User: The target is an Hsp70 family protein from Francisella tularensis: NLIHSSRKSIQELGDKVTSAEKEKIEEACKELEAATKGDDKQEIEAKTKALEEAFAPIAQKAYAEQAQAAGAQGGAKAEEPKKEEDG

The starting nanobody, numbered sequentially along its chain, is: QVQLQESGGGLVQAGGSLRLSCAASGTISNVLMMGWYRQAPGKEREFVATIFSSGIIYYADSVKGRFTISRDNAKNTVYLQMNSLKPEDTAVYYCAVLTLGGRLRAYWGQGTQVTVSS

Folding the sequences together gives this model.
């Protein structure tokens, strides 16, 4: 499920993911897939973490972009009722 | 659809502690990570801490050693234990969830105020 969702996200993100990032995530997906064919629980857990680590830069960038959009709308305005504000 | 409810904020003296909670409800699937951002008046919303589904954790440098993020997988709930609080920690703290399987959509709570007095 994680593998499927990861591949779908790379596809949906398109140009927002660099070729290098996409390759790292694809390799991690393949390694996790291979690990799931065995029965070494520690290996499966390690490959799961590796996949999430490969996603971490992209995930943090997505948070930051959406946090800036949310912050420009919500948090600062709730504290300062300025509309024509010039930051 | 997706509802995030923060709790645990309030007024505390410097050096004190608070524990924030964020419960996610509604239809949420493919959660990649949960975390906390904060925003002080006149500042940009800044990263505090995140925890991935696998348990991988990241902290902002400004809170390392003082804040601890954790989660309860059964409840879809994330916690932020804040110790050794300082006046500069004063902010609205927002819970956030990032989902996988699409464009990495973030969902945000309405925020809980934390005020640290000296």

Reply: All structures and outcomes here come from a model's predictions, and none has been confirmed by experiment.

User: What does Ser53Asn+Arg103Gly do to the nanobody?

Reply: It ranks about the same, so the starting design remains the current lead. In CDR3, Gly103 removes a positive charge near target Lys16 and makes a backbone hydrogen bond to target Ser9, but neighbouring Gly102 loses its own. Position 53 in CDR2 only grazes target Glu52 either way.

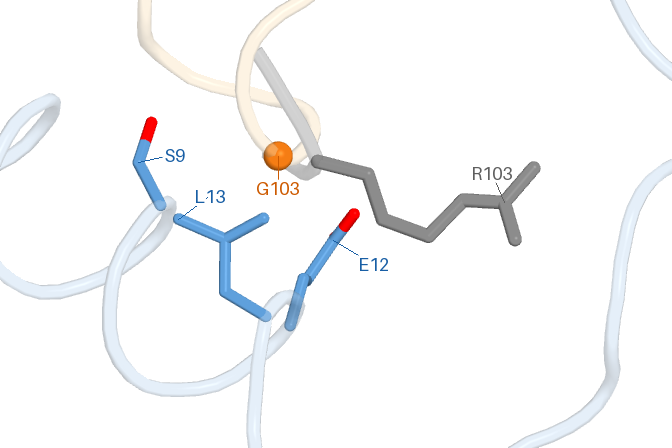
Arg103Gly near target Ser9, Glu12 and Leu13, with the old side chain gray, the new one orange and target residues blue. Dashes in these pictures mark polar contacts in a single prediction; the text goes by what most predictions agree on, which may be fewer bonds.

User: And Phe52Ile+Gly101Tyr?

Reply: This design is a far poorer predicted binder, and the model cannot place it reliably. Phe52 in CDR2 rests against target Glu52 and Ala56, while the backbone of Gly101 in CDR3 bonds to target Ser9. Losing the ring or crowding the loop could be responsible.

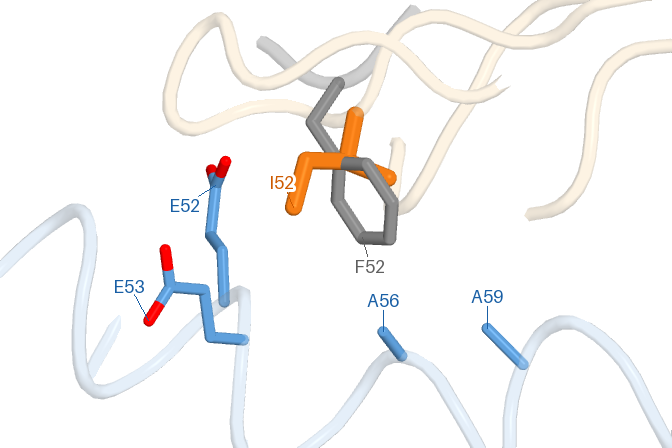
Phe52Ile laid onto the earlier pose, near target Glu52, Glu53, Ala56 and Ala59.

User: What about Ser53Asn alone?

Reply: Predicted affinity is essentially unchanged. Both polar side chains merely brush target Glu52, so this position seems to contribute little.

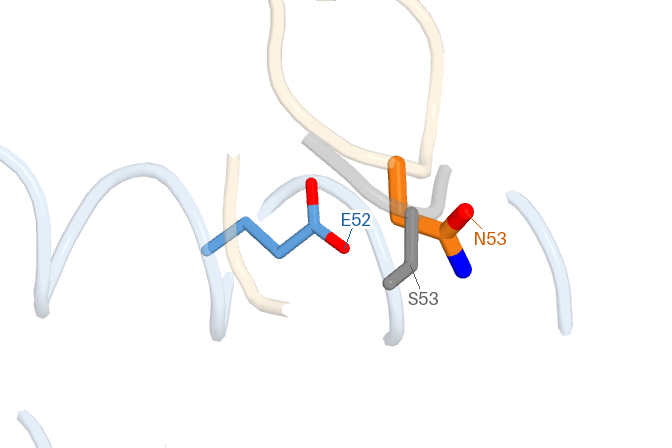
Ser53Asn beside target Glu52.

User: How does Met33Asn+Gly102Glu fare?

Reply: It ranks higher and becomes the current lead. Asn33 in CDR1 gives up methionine's contact with target Ala59 but adds a side-chain hydrogen bond to target Tyr63, whose hydroxyl suits an amide partner. Glu102 loses glycine's backbone bond to target Ser9 and hardly reaches Lys8 and Glu12. The new bond may explain the gain, though neither mutation is tested alone.

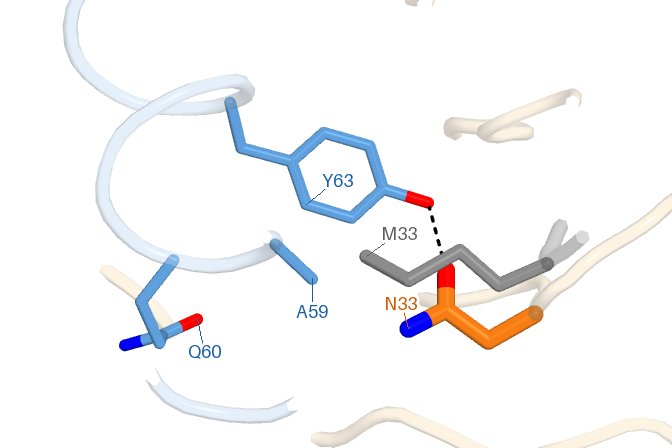
Met33Asn near target Ala59, Gln60 and Tyr63.

User: What happens with Tyr58Glu+Ala96Val?

Reply: The ranking holds about level, and the current lead stays. Position 58 in CDR2 trades packing on target Ala56 for a hydrogen bond to target Gln60, perhaps an even exchange. In CDR3, Val96 lies against target Tyr63 as alanine does.

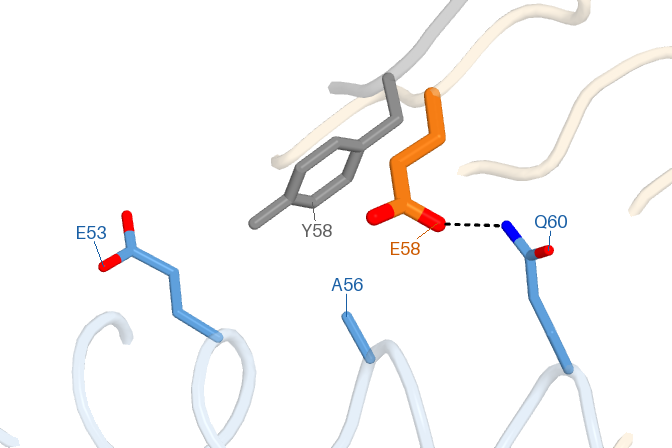
Tyr58Glu near target Glu53, Ala56 and Gln60.

User: And Arg103Ala?

Reply: It is predicted to bind more tightly and takes over as the current lead. Arginine only packs on target Glu12, whereas alanine contacts Glu12 and Leu13 and makes backbone hydrogen bonds to Ser9 and Glu12. Binder Leu104 also gains target Phe55 and Ile58. A methyl group probably lets the loop settle closer while offering packing that glycine lacks.

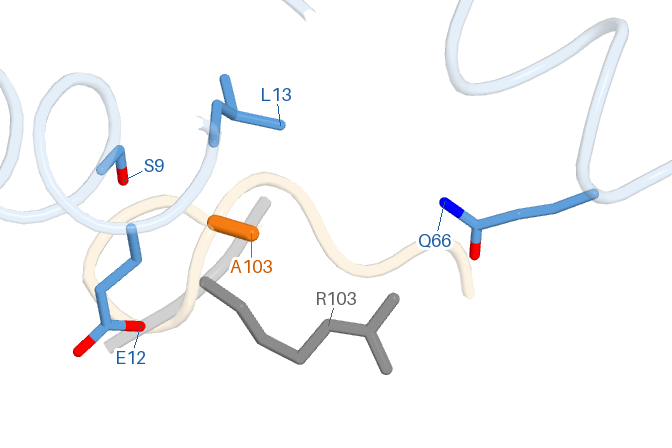
Arg103Ala near target Ser9, Glu12, Leu13 and Gln66.

User: What does Leu32Lys+Ile56Leu do?

Reply: Predicted affinity decreases sharply. Leu32 in CDR1 leans on target Phe55, but lysine finds no lasting partner. Leu56 in CDR2 keeps isoleucine's contacts with target Lys49 and Glu53 and adds Glu52. Putting a charge in place of a hydrophobic contact is the likelier cause.

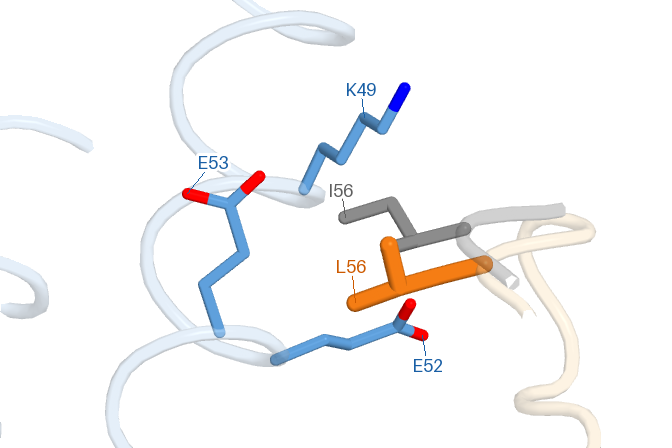
Ile56Leu near target Lys49, Glu52 and Glu53.

User: How about Phe52His+Leu104Ile?

Reply: By the model, it is much less likely to bind, and no dependable complex emerges. Leu104 in CDR3 fills a hydrophobic patch of target Leu13, Phe55, Ile58 and Ala62, which isoleucine's earlier branching may fit badly. Histidine also brings a smaller, more polar ring to target Ala56, so either mutation could matter.

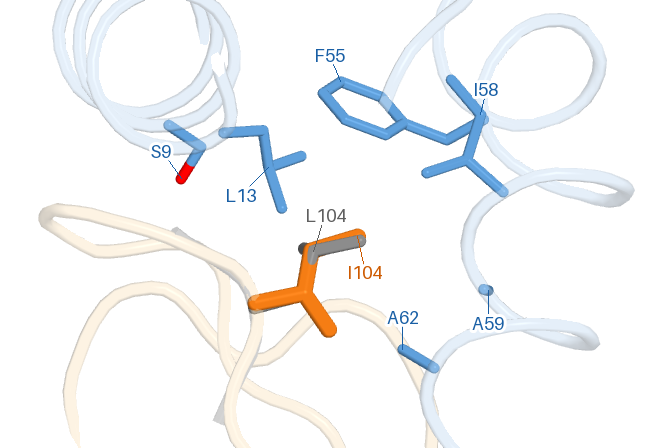
Leu104Ile laid onto the earlier pose, near target Ser9, Leu13, Phe55, Ile58, Ala59 and Ala62.

User: And Phe52Gln by itself?

Reply: It ranks far lower. Glutamine loses the packing on target Ala56 and only skims target Glu52. This single mutation shows that the position matters, probably because phenylalanine's broad, nonpolar face covers the helix as a flexible amide cannot.

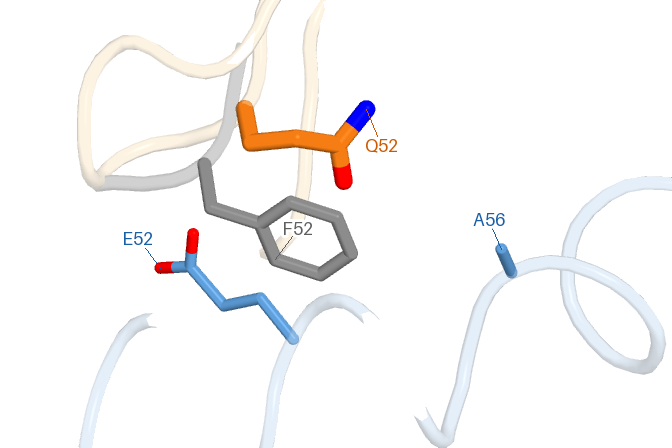
Phe52Gln near target Glu52 and Ala56.

User: What comes of Phe52Leu+Leu98Ile?

Reply: The pair is predicted to bind far more weakly, with no trustworthy placement. Leu98 in CDR3 packs on target Ala59 and Tyr63, and its backbone bonds to Tyr63. Both replacements are hydrophobic, which suggests that shape matters at one or both sites.

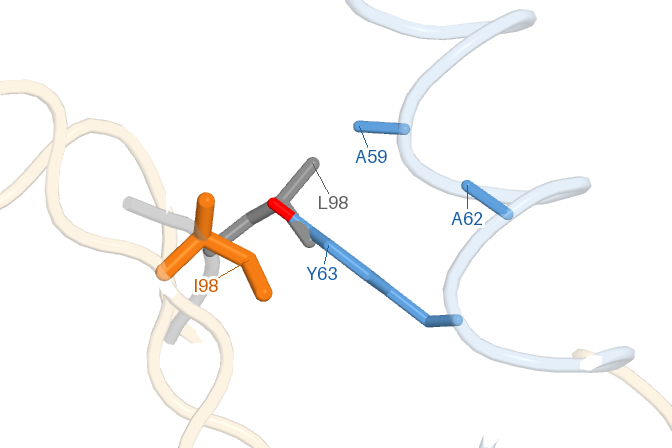
Leu98Ile near target Ala59, Ala62 and Tyr63.

User: What about Tyr58Leu+Gly101Phe?

Reply: This is a poorer predicted binder. Leu58 scarcely reaches target Ala56, which tyrosine covers, and Phe101 makes no stable contact. The backbone bonds from binder positions 101 and 103 to target Ser9 vanish, though Leu100 gains one. The turn may need glycine's flexibility.

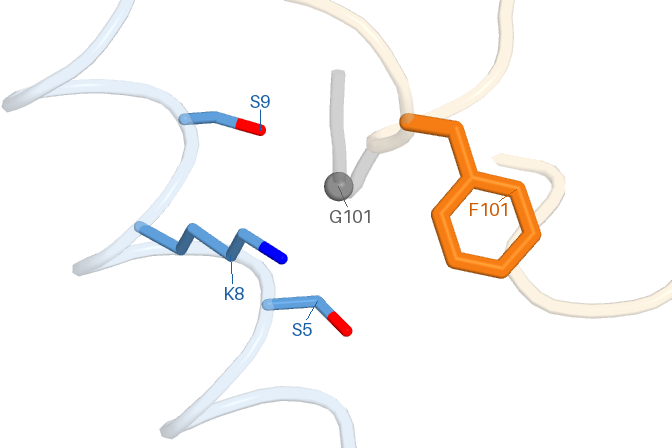
Gly101Phe near target Ser5, Lys8 and Ser9.

User: And Leu32Pro+Ser54Arg?

Reply: Predicted affinity decreases steeply. Pro32 loses leucine's contact with target Phe55. In CDR2, Arg54 gains a salt bridge to target Glu45 and extra packing, but gives up serine's side-chain hydrogen bond to target Glu52. Binder Ala103 also loses its bond to target Ser9. The added contacts apparently cannot offset these losses.

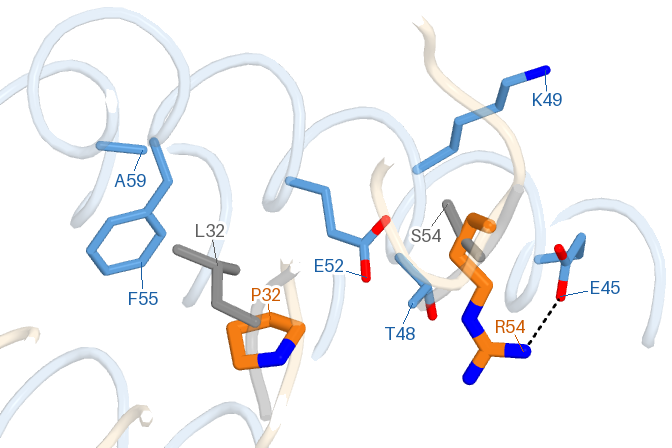
Ser54Arg and Leu32Pro near target Glu45, Thr48, Lys49, Glu52, Phe55 and Ala59.

User: How does Thr50Phe+Ser54Trp do?

Reply: It ranks lower. Thr50 in CDR2 hardly meets target Tyr63, while phenylalanine packs on both Tyr63 and Gln60. Trp54 spreads over target Glu45, Thr48 and Glu52, but serine's side-chain bond goes again, as does the bond from Ala103 to target Ser9. Bulk at 54 may unsettle the fit.

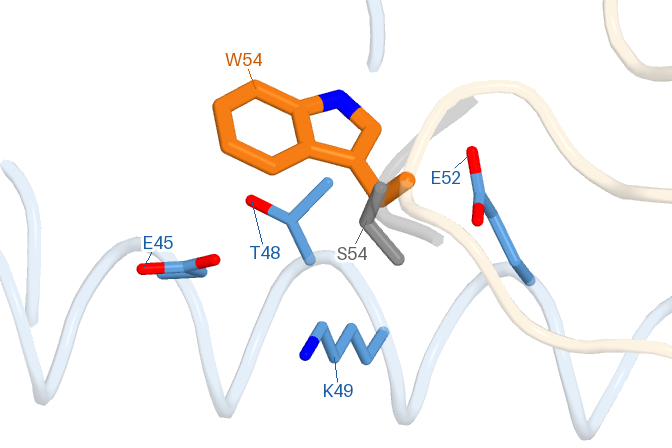
Ser54Trp near target Glu45, Thr48, Lys49 and Glu52.

User: What about Thr50His+Phe52Tyr?

Reply: This design is a better predicted binder and becomes the current lead. His50 reaches target Gln60 and Tyr63, plausibly suitable neighbours for a polar ring. Tyr52 preserves phenylalanine's packing on target Glu52 and Ala56. The new contacts belong to histidine, but the two contributions cannot be separated.

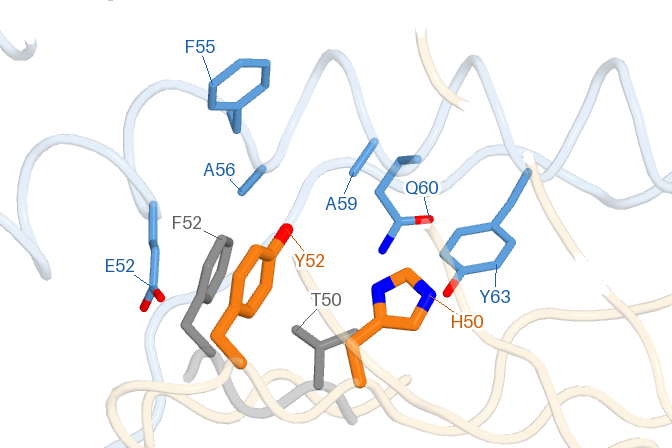
Phe52Tyr and Thr50His near target Glu52, Phe55, Ala56, Ala59, Gln60 and Tyr63.

User: And Tyr52Met+Leu100Thr?

Reply: The model makes it far less likely to bind. Met52 keeps target Glu52 but loses Ala56. In CDR3, Thr100 gains a hydrogen bond to target Ser5 but loses leucine's contact with target Phe55. Two nonpolar contacts disappear, and new polar bonds seem not to compensate.

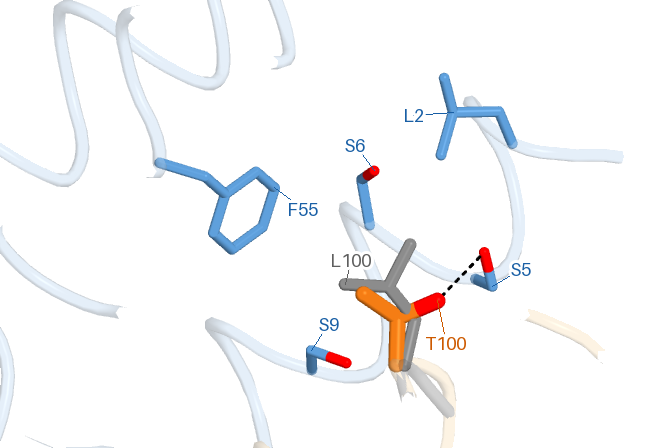
Leu100Thr near target Leu2, Ser5, Ser6, Ser9 and Phe55.

User: What does Tyr58Thr+Arg105Asn do?

Reply: It is predicted to bind more weakly. Threonine loses tyrosine's hold on target Ala56 without the replacement bond that glutamate makes, and binder His50 loses target Gln60. Position 105 in CDR3 only brushes target Gln66 either way, so 58 is the likelier cause.

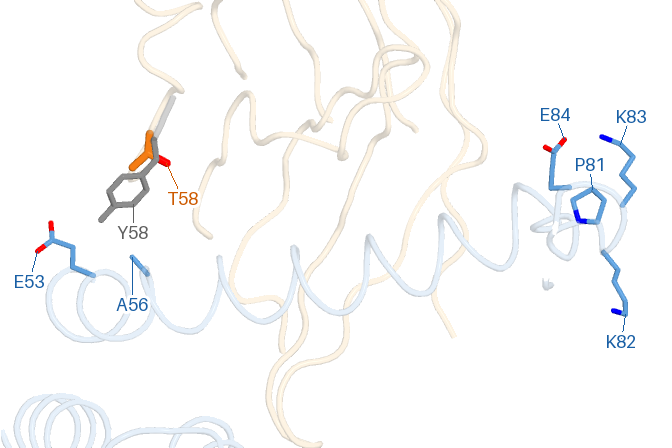
Tyr58Thr with target Glu53, Ala56 and Pro81 to Glu84.

User: How about Leu98Trp+Leu100Val?

Reply: It ranks much lower, and the model finds no convincing arrangement. Tryptophan may be too large for leucine's place against target Ala59 and Tyr63, and valine may be too short to reach target Phe55.

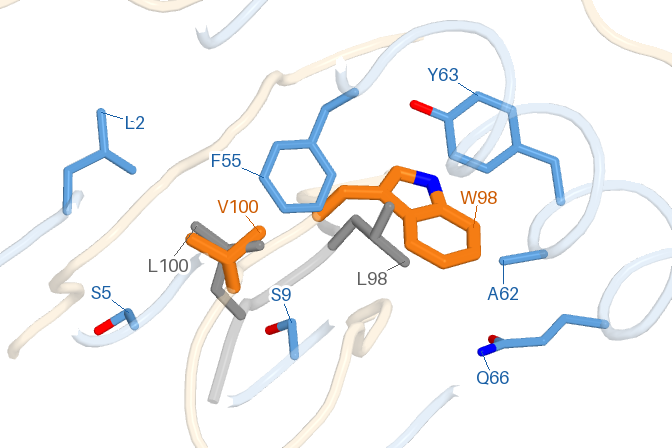
Leu100Val and Leu98Trp near target Leu2, Ser5, Ser9, Phe55, Ala62, Tyr63 and Gln66.

User: And Asn30Leu+Tyr52Arg?

Reply: Predicted affinity decreases greatly, leaving the binding geometry uncertain. Leucine's side chain cannot make the hydrogen bond from Asn30 in CDR1 to target Ser5. Arginine might seem to suit target Glu52, but it removes the ring that covers Ala56. Either loss could be responsible.

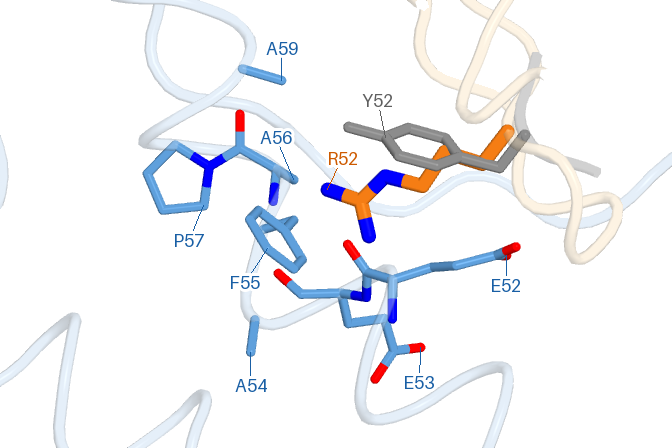
Tyr52Arg laid onto the earlier pose, near target Glu52 to Pro57 and Ala59.

User: Which design is best overall, and what does this target want?

Reply: The best carries Met33Asn+Thr50His+Phe52Tyr+Gly102Glu+Arg103Ala. It ranks far higher than the start, and its interface is confidently predicted.

Its sequence is: QVQLQESGGGLVQAGGSLRLSCAASGTISNVLNMGWYRQAPGKEREFVAHIYSSGIIYYADSVKGRFTISRDNAKNTVYLQMNSLKPEDTAVYYCAVLTLGEALRAYWGQGTQVTVSS

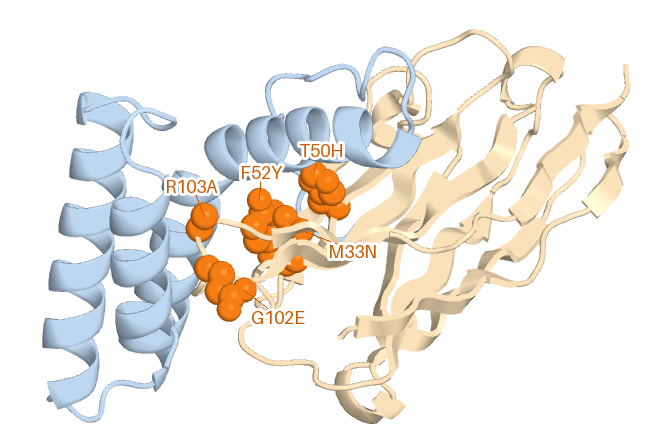
The final complex, with the target pale blue, the binder pale orange and side chains that differ from the start as orange spheres.

The predictions favor close packing along the target's helices. The clearest preference is phenylalanine or tyrosine at binder position 52, over target Glu52 and Ala56. They also favor leucines at 32, 100 and 104 around target Phe55, and at 98 against Ala59 and Tyr63, although that evidence comes from paired mutations.

Around target Tyr63, the favored design uses polar side chains, Asn33 and His50. Near target Ser9, the model prefers small ones, Gly101 and Ala103, that let the backbone form hydrogen bonds. Ser54 bonds to target Glu52, and position 58 appears to need either packing on target Ala56 or a bond to Gln60.

The predictions argue against losing the six-membered ring at 52, reshaping those leucines or adding bulk at 54 and 101, even when the change brings a new salt bridge or hydrogen bond.